Q: What is the target, and where does the binder sit?

A: It is a DUF6075 family protein from Clostridium, possibly just one domain. The binder, a 66-residue miniprotein, lays two helices across a mostly helical site with both hydrophobic and charged side chains. All structures and outcomes here are computational predictions, and none comes from an assay.

Q: The target sequence is MIYEENQEKLIFGGNTAMEFLDAEHEELFKNLIERDNTSNGDNERKAFFYIIAGNNELYSQIDKIYNFTVNRIILDNYIQGKIMLSGGTSRMLYLAHHLYNGFSFKRINKDMEDRDLSINDVFSGLDVNGYKVCTNALHIRFGRMK

The starting binder, our first lead, is QREALEEEMREAVAEYLEQADELIAELEAAESGKGSAEELREIRARLAELFARNFKKFEEIEKRMQ

Predicted structure:
């Protein structure tokens, strides 16, 4: 928060400080990382958990989304529509899956082409907090080069 | 070389973050200041285009690192 002294454009010599919406977002993120025992260099899982922790509707459904026993997403629940999603949370979760392992409905099954949320569609339907979270998730996923 | 690509990625991400932060601030101000529906749609369209372009760029750079 205040201690993000060089927030503008700062790429900290191989480490970038993570920025959060608020203290709750940071607390929930840390809880997911600890529960998963995510390694410090696992930018894919970090970006994934960062997005989920940044939205209370997604966080409340984390056990439908991710299996902490085997440390893997529960892709079948997502594909089968078992996660309760709005327009905004569906976009955020789609990006989270994509940052985790390059998810695409087309890649999973040709018959699912009619579930046409593309990565381009993600960025057209978020609220302010959604944009902040997704922007920072891209930073986490791609910006820690070194 | 990989080091040059890593620097290219850092620069691309930093540029993106600056532009995205400006647009998000515009969106937040417009929502608070009771901006018109047309204004909000325009800012969101600019954000969407910015995200789509830069996300593609980041993935391209990452593939070149491999």
């Amino acid at each position: 928060m205040i201690y993000e002294e060089n927030q503008e454009k700062l790429i900290f010599g191989g480490n970038t400080a993570m920025e959060f919406l608020d203290a709750e977002h940071e607390e929930l993120f840390k809880n997911l990382i600890e529960r998963d025992n995510t390694s410090n260099g696992d930018n894919e899982r970090k970006a994934f958990f960062y997005i989920i922790a940044g939205n209370n509707e997604l966080y409340s459904q984390i056990d439908k989304i991710y299996n902490f026993t085997v440390n893997r997403i529960i892709l079948d629940n997502y594909i089968q529509g078992k996660i309760m999603l709005s327009g905004g949370t569906s976009r955020m979760l789609y990006l989270a899956h994509h940052l985790y392992n390059g998810f695409s409905f087309k890649r999973i099954n040709k018959d699912m082409e009619d579930r046409d949320l593309s990565i381009n569609d993600v960025f057209s339907g978020l609220d302010v907090n959604g944009y902040k979270v997704c922007t920072n998730a891209l930073h986490i996923r791609f910006g820690r080069m070194k | 070389q990989r080091e040059a690509l890593e620097e290219e990625m850092r620069e691309a991400v930093a540029e993106y973050l600056e532009q995205a932060d400006e647009l998000i601030a515009e969106l937040e101000a417009a929502e608070s200041g009771k901006g018109s529906a047309e204004e909000l749609r325009e800012i969101r369209a600019r954000l969407a285009e910015l995200f789509a372009r830069n996300f593609k760029k980041f993935e391209e750079i990452e593939k070149r690192m491999q």

Each trial mutates the current lead. Is the binder predicted to bind better with I24→Y/F58→I?

A: No, far worse. In the starting binder, I24 on the first helix rests against target Y131 and K132, and F58 on the second meets target F142. The variant has no reliable placement. Tyrosine may crowd its spot, or isoleucine may poorly replace an aromatic ring.

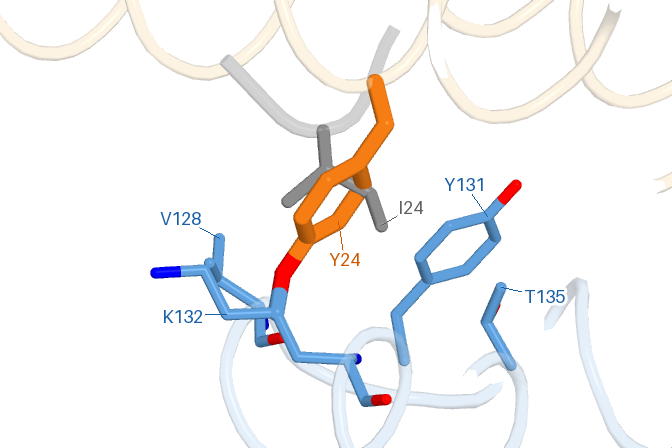
I24→Y near target Y131 and K132, with the old side chain gray, the new one orange and target residues blue. The close-ups each come from a single predicted structure, whose polar contacts are dashed; some don't hold up in repeat predictions, and the text doesn't count them.

Q: Is the A14→K/A52→E/F55→R variant predicted to be the better binder?

A: No, predicted far worse, with no dependable pose. Binder A14 has no stable contact and A52 only grazes target N120, but F55 sits among target H98, L99, I119, L138 and F142. Putting a charge in that largely oily pocket is a plausible cause.

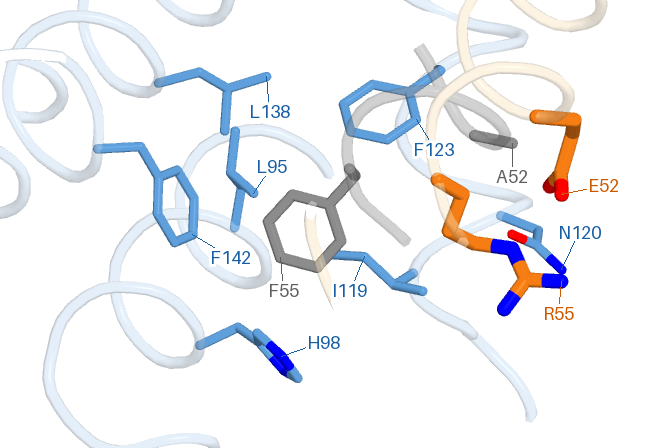
F55→R and A52→E overlaid on the lead's pose, near target I119, N120 and L138.

Q: How would you classify the predicted effect of F51→M/E59→I on affinity?

A: Enhancing, and this becomes the current lead. Binder F51 touches only target F123, while M51 also reaches Y131 and C134, perhaps because it can flex. I59 gives up glutamate's hydrogen bond to target H98. Elsewhere, binder F55 adds target L95 and F123, Y16 gains a hydrogen bond to T135, and M9 loses M145. The two mutations share the credit.

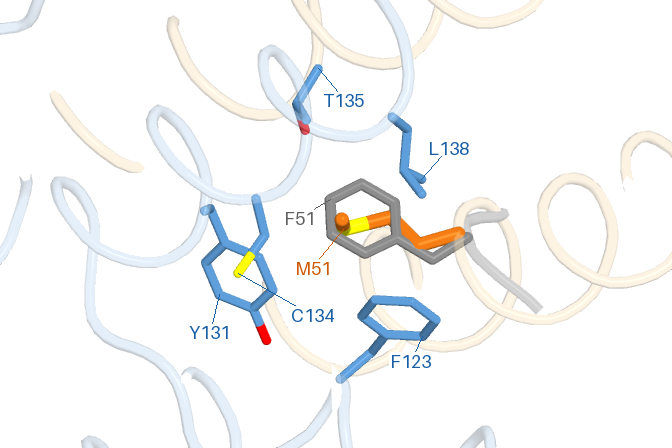
F51→M among target F123, Y131 and C134.

Q: Would the R44→E/E62→W variant be expected to lose grip?

A: Yes, its predicted grip loosens sharply, and its position becomes uncertain. In the lead, R44 hydrogen-bonds to the backbone of target L126, and E62 forms a salt bridge with target R141. Neither replacement can make the same bond, though their separate costs are unknown.

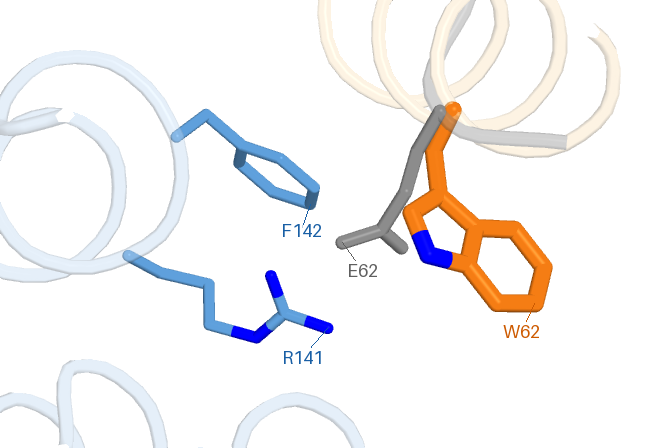
E62→W overlaid on the lead's pose, beside target R141 and F142.

Q: Is the interaction likely to be reinforced by V13→I/Y16→F/I24→Y?

A: No, likely badly undermined, with no settled pose predicted. Binder V13 nestles against target H139, F142 and G143, Y16 against T135 and L138, and I24 against Y131 and K132. Tyrosine at 24 now appears in two poor variants, suggesting too much bulk, although it is never tested alone.

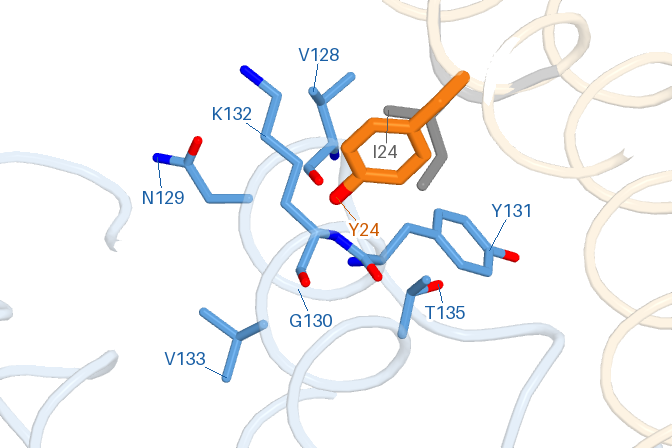
I24→Y overlaid on the lead's pose, near target V128, Y131 and K132.

Q: Does modelled binding improve with I24→Q/R44→Y/F55→W?

A: No, it is far worse, and the binder cannot be placed with confidence. Glutamine makes the contact with target Y131 more polar, tyrosine replaces the arginine bonded to target L126, and tryptophan may overfill the pocket around binder F55. Any of these could contribute.

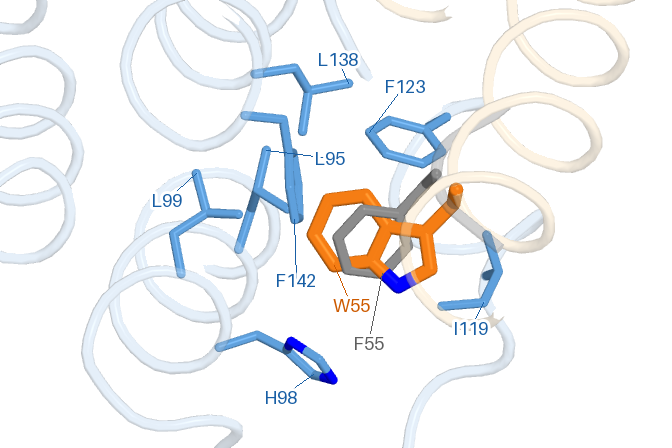
F55→W overlaid on the lead's pose, among target L95, L99, I119 and F142.

Q: Is Y16→A/E31→Y/F58→L predicted to make a better binder?

A: No, predicted worse. Alanine at 16 loses target T135 and L138, although binder A20 and M51 pick up T135. Y31 still touches target V128, and L58 still meets F142, now joined by I59. Losing the ring at 16 is the most visible change and may explain the decline.

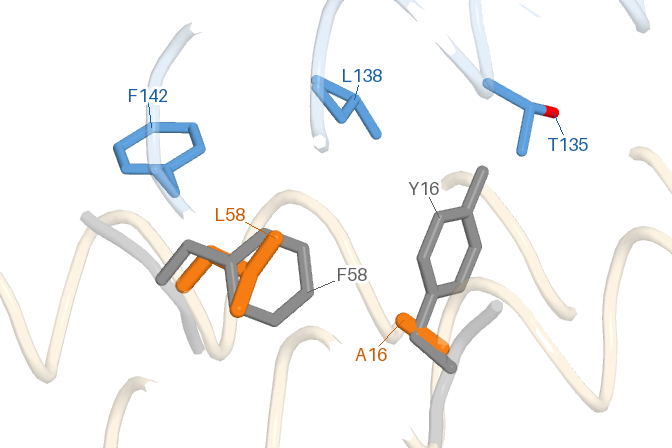
F58→L and Y16→A with target T135, L138 and F142.

Q: Is Y16→F/E18→P/R44→Q enhancing, neutral or detrimental in the predictions?

A: Enhancing, so all three carry forward into the current lead. F16 keeps target T135 and L138 without tyrosine's hydrogen bond, and Q44 gives up the bond to target L126, so neither bond seems essential. Position 18 has no lasting contact either way, and proline usually strains a helix. Binder M51 gains target T135 and I59 settles against H98, while A48 loses S124. These contacts do not clearly explain the gain.

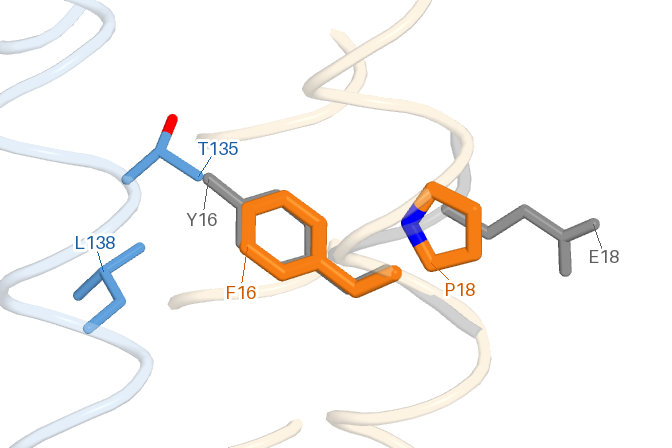
Y16→F and E18→P, with target T135 and L138.

Q: Would A52→S/K56→I be expected to loosen the grip?

A: No, the predicted grip stays about the same, and the lead stands. Binder A52 lies against target I119 and N120, which serine only brushes. I56 touches I119 as lysine does, and binder A48 regains target S124. Extra hydrophobicity at 56 brings no evident benefit.

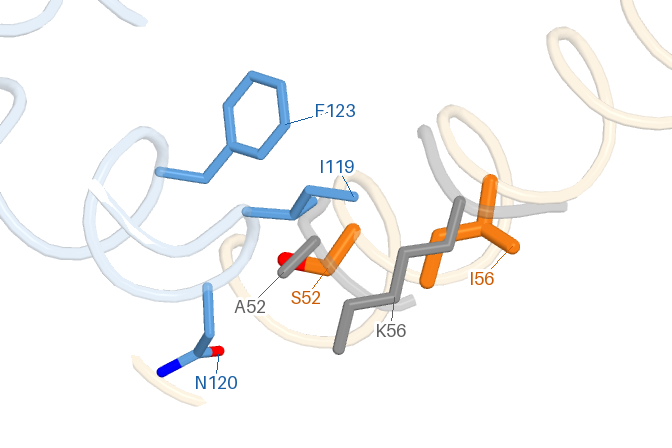
A52→S and K56→I beside target I119, N120 and F123.

Q: Is A52→S/F58→A likely to reinforce the interaction?

A: No, it is predicted to undermine it severely. S52 hydrogen-bonds to target N120 and A58 still touches F142, but binder F55 loses target F123 and I59 shifts from H98 to F142. Since the previous trial tolerates S52, the likelier cause is alanine covering much less of F142 than phenylalanine does.

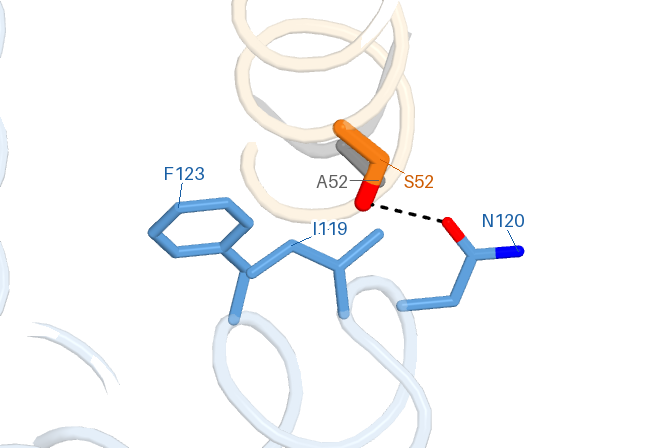
A52→S near target I119, N120 and F123.

Q: Is the target predicted to be bound better with E31→V/M51→L?

A: No, far worse, and no trustworthy pose emerges. Binder E31 only skims target V128, whereas M51 fits among F123, Y131, C134 and T135. Leucine is hydrophobic too, but its shorter, branched shape may not suit that space.

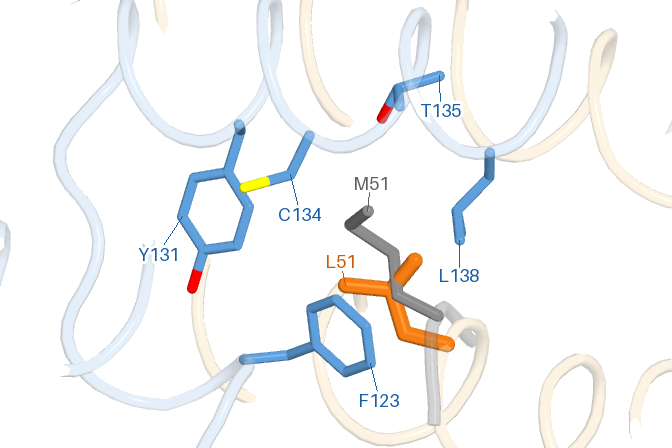
M51→L overlaid on the lead's pose, among target F123, Y131, C134 and T135.

Q: Is the L47→V/A48→V/F58→Y variant predicted to outdo the lead?

A: No, predicted far worse, with its placement unresolved. In the lead, L47 meets target Y131, A48 meets F123 and F58 meets F142. Valine shortens the first side chain, enlarges the second and favors helices less than either, while tyrosine adds a hydroxyl. The causes cannot be separated.

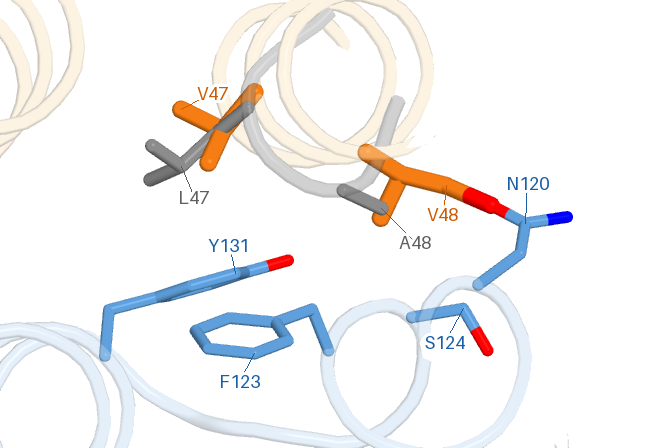
A48→V and L47→V near target F123, S124 and Y131.

Q: How do the predictions classify E6→N/M51→L/E62→W?

A: Strongly detrimental. N6 stays against target K146 and adds a hydrogen bond to its backbone. L51 keeps target F123 and Y131 but misses C134 and T135, consistent with a shorter reach. W62 trades the R141 salt bridge for target G102, F103 and M145, and binder I59 loses H98. The new contacts apparently do not repay the losses.

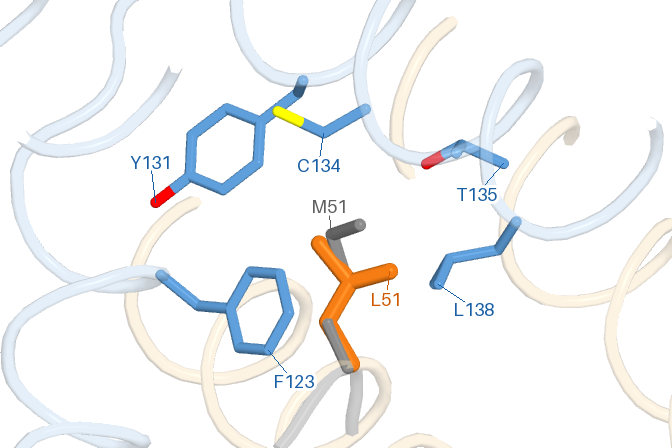
M51→L with target F123, Y131, C134 and T135.

Q: Would the R10→M/E31→V variant be expected to lose hold?

A: No, its predicted hold is about the same, so the lead is kept. R10 has no steady partner in the lead, and M10 reaches target G143 and R144 without evident gain. V31 grazes target V128 just as glutamate does. That tolerance points to leucine as the likely trouble in E31→V/M51→L.

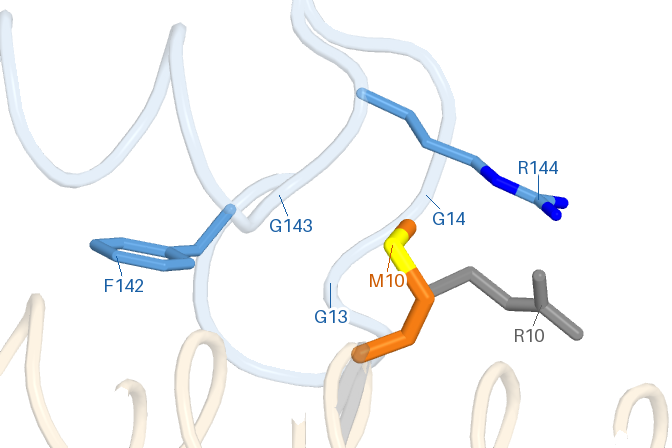
R10→M near target G143 and R144, with the old binder overlaid on the new pose.

Q: Is reinforcement likely from E6→D/E28→Y/M51→V?

A: No, the predicted interaction is much weaker and has no reliable geometry. Aspartate shortens the side chain beside target K146. Binder E28 touches target V128 and forms a salt bridge with K132, which tyrosine cannot do. Valine at 51 has even less reach than leucine. All three may matter.

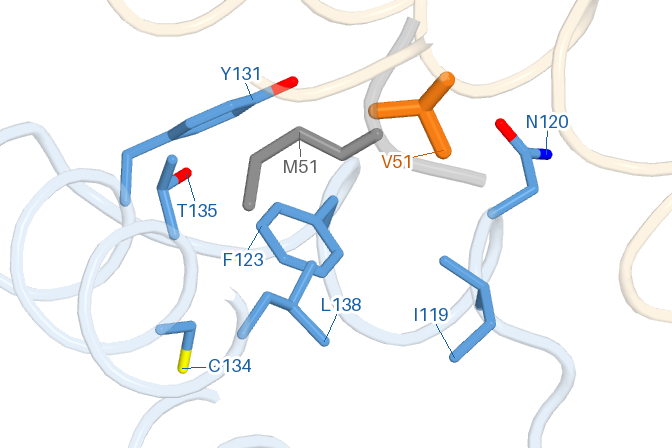
M51→V near target F123, Y131, C134 and T135.

Q: Does the binder do better in the modelling with I24→L/F55→A?

A: No, far worse, without a credible pose. Leucine reshapes the contact with target Y131 and K132, and alanine would leave the pocket bounded by target L95, L99, I119 and F142 mostly empty. That cavity seems the larger problem, though it is not isolated.

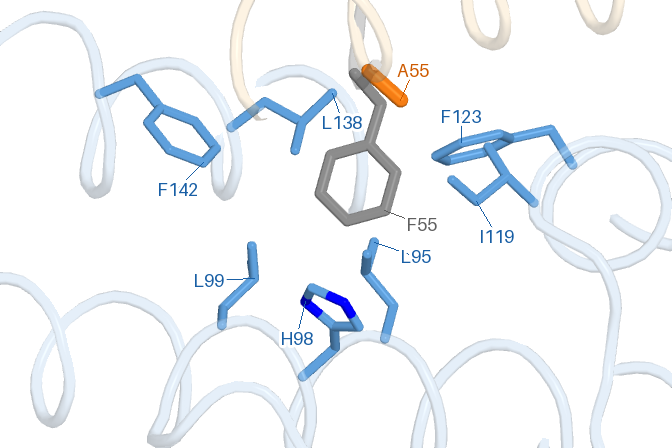
F55→A overlaid on the lead's pose, among target L95, L99, I119 and F142.

Q: Is E28→N/E62→R predicted to give the better binder?

A: No, predicted far worse. Both salt bridges go: N28 only hydrogen-bonds to target K132, and R62, possibly repelled by target R141, turns to H98 and F105. The binder shifts, with its E6 taking up R141 and D21 bonding to target H139, while V13 loses G143, F16 loses T135 and L27 loses Y131. The two acids may help hold the helices in register.

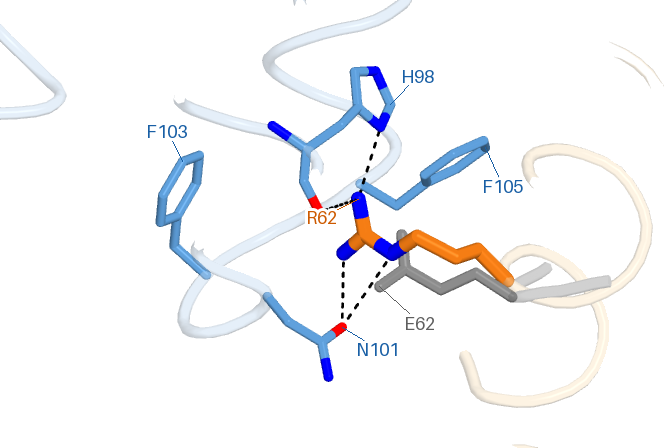
E62→R near target H98 and F105, with the old binder overlaid on the new pose.

Q: What is the predicted effect of E6→A/F16→Y/E62→I on affinity?

A: Strongly detrimental, with the pose left in doubt. Alanine trims the contact with target K146, and isoleucine cannot pair with target R141. Earlier leads accommodate Y16 against target T135 and L138, so suspicion falls more on the lost acids.

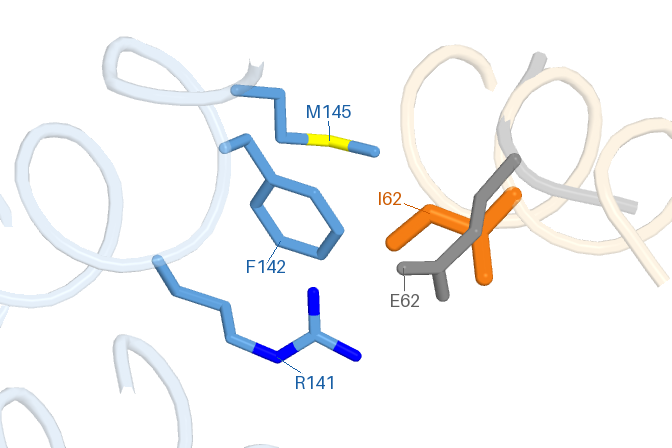
E62→I overlaid on the lead's pose, beside target R141, F142 and M145.

Q: Which design is best overall?

A: The one carrying Y16→F/E18→P/R44→Q/F51→M/E59→I. It is predicted to bind better than the start, with a confidently modelled interface.

Its sequence is QREALEEEMREAVAEFLPQADELIAELEAAESGKGSAEELREIQARLAELMARNFKKFIEIEKRMQ

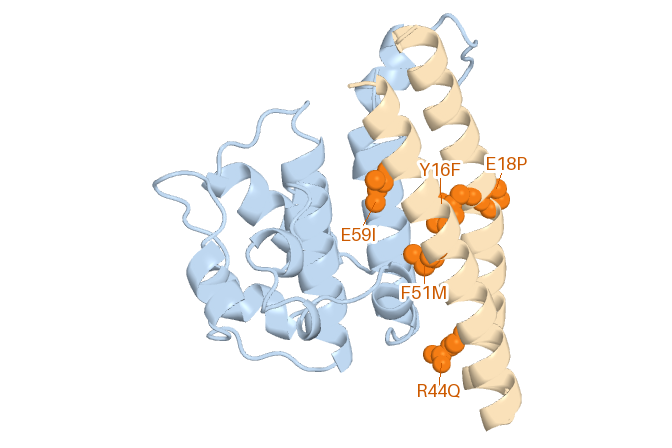
The final complex, with the target pale blue, the binder pale orange and side chains that differ from the start as orange spheres.

Q: What does this target want from a binder?

A: The predictions favor a closely fitted hydrophobic core, though every position is judged from combined mutations. On the second helix, that means phenylalanine at 55 in the pocket around target L99 and I119, flexible methionine at 51 reaching target C134 and T135, and phenylalanine at 58 against target F142. On the first, it means an aromatic ring at 16 over target T135 and L138, and isoleucine at 24 against target Y131. They also favor acids at 28 and 62, paired with target K132 and R141.

Binder positions 10, 31, 52 and 56 tolerate some change without predicted gain. The predictions argue against charging, enlarging or shrinking 55, branching at 51, replacing 24 or 58, and trading the salt bridges for new contacts elsewhere.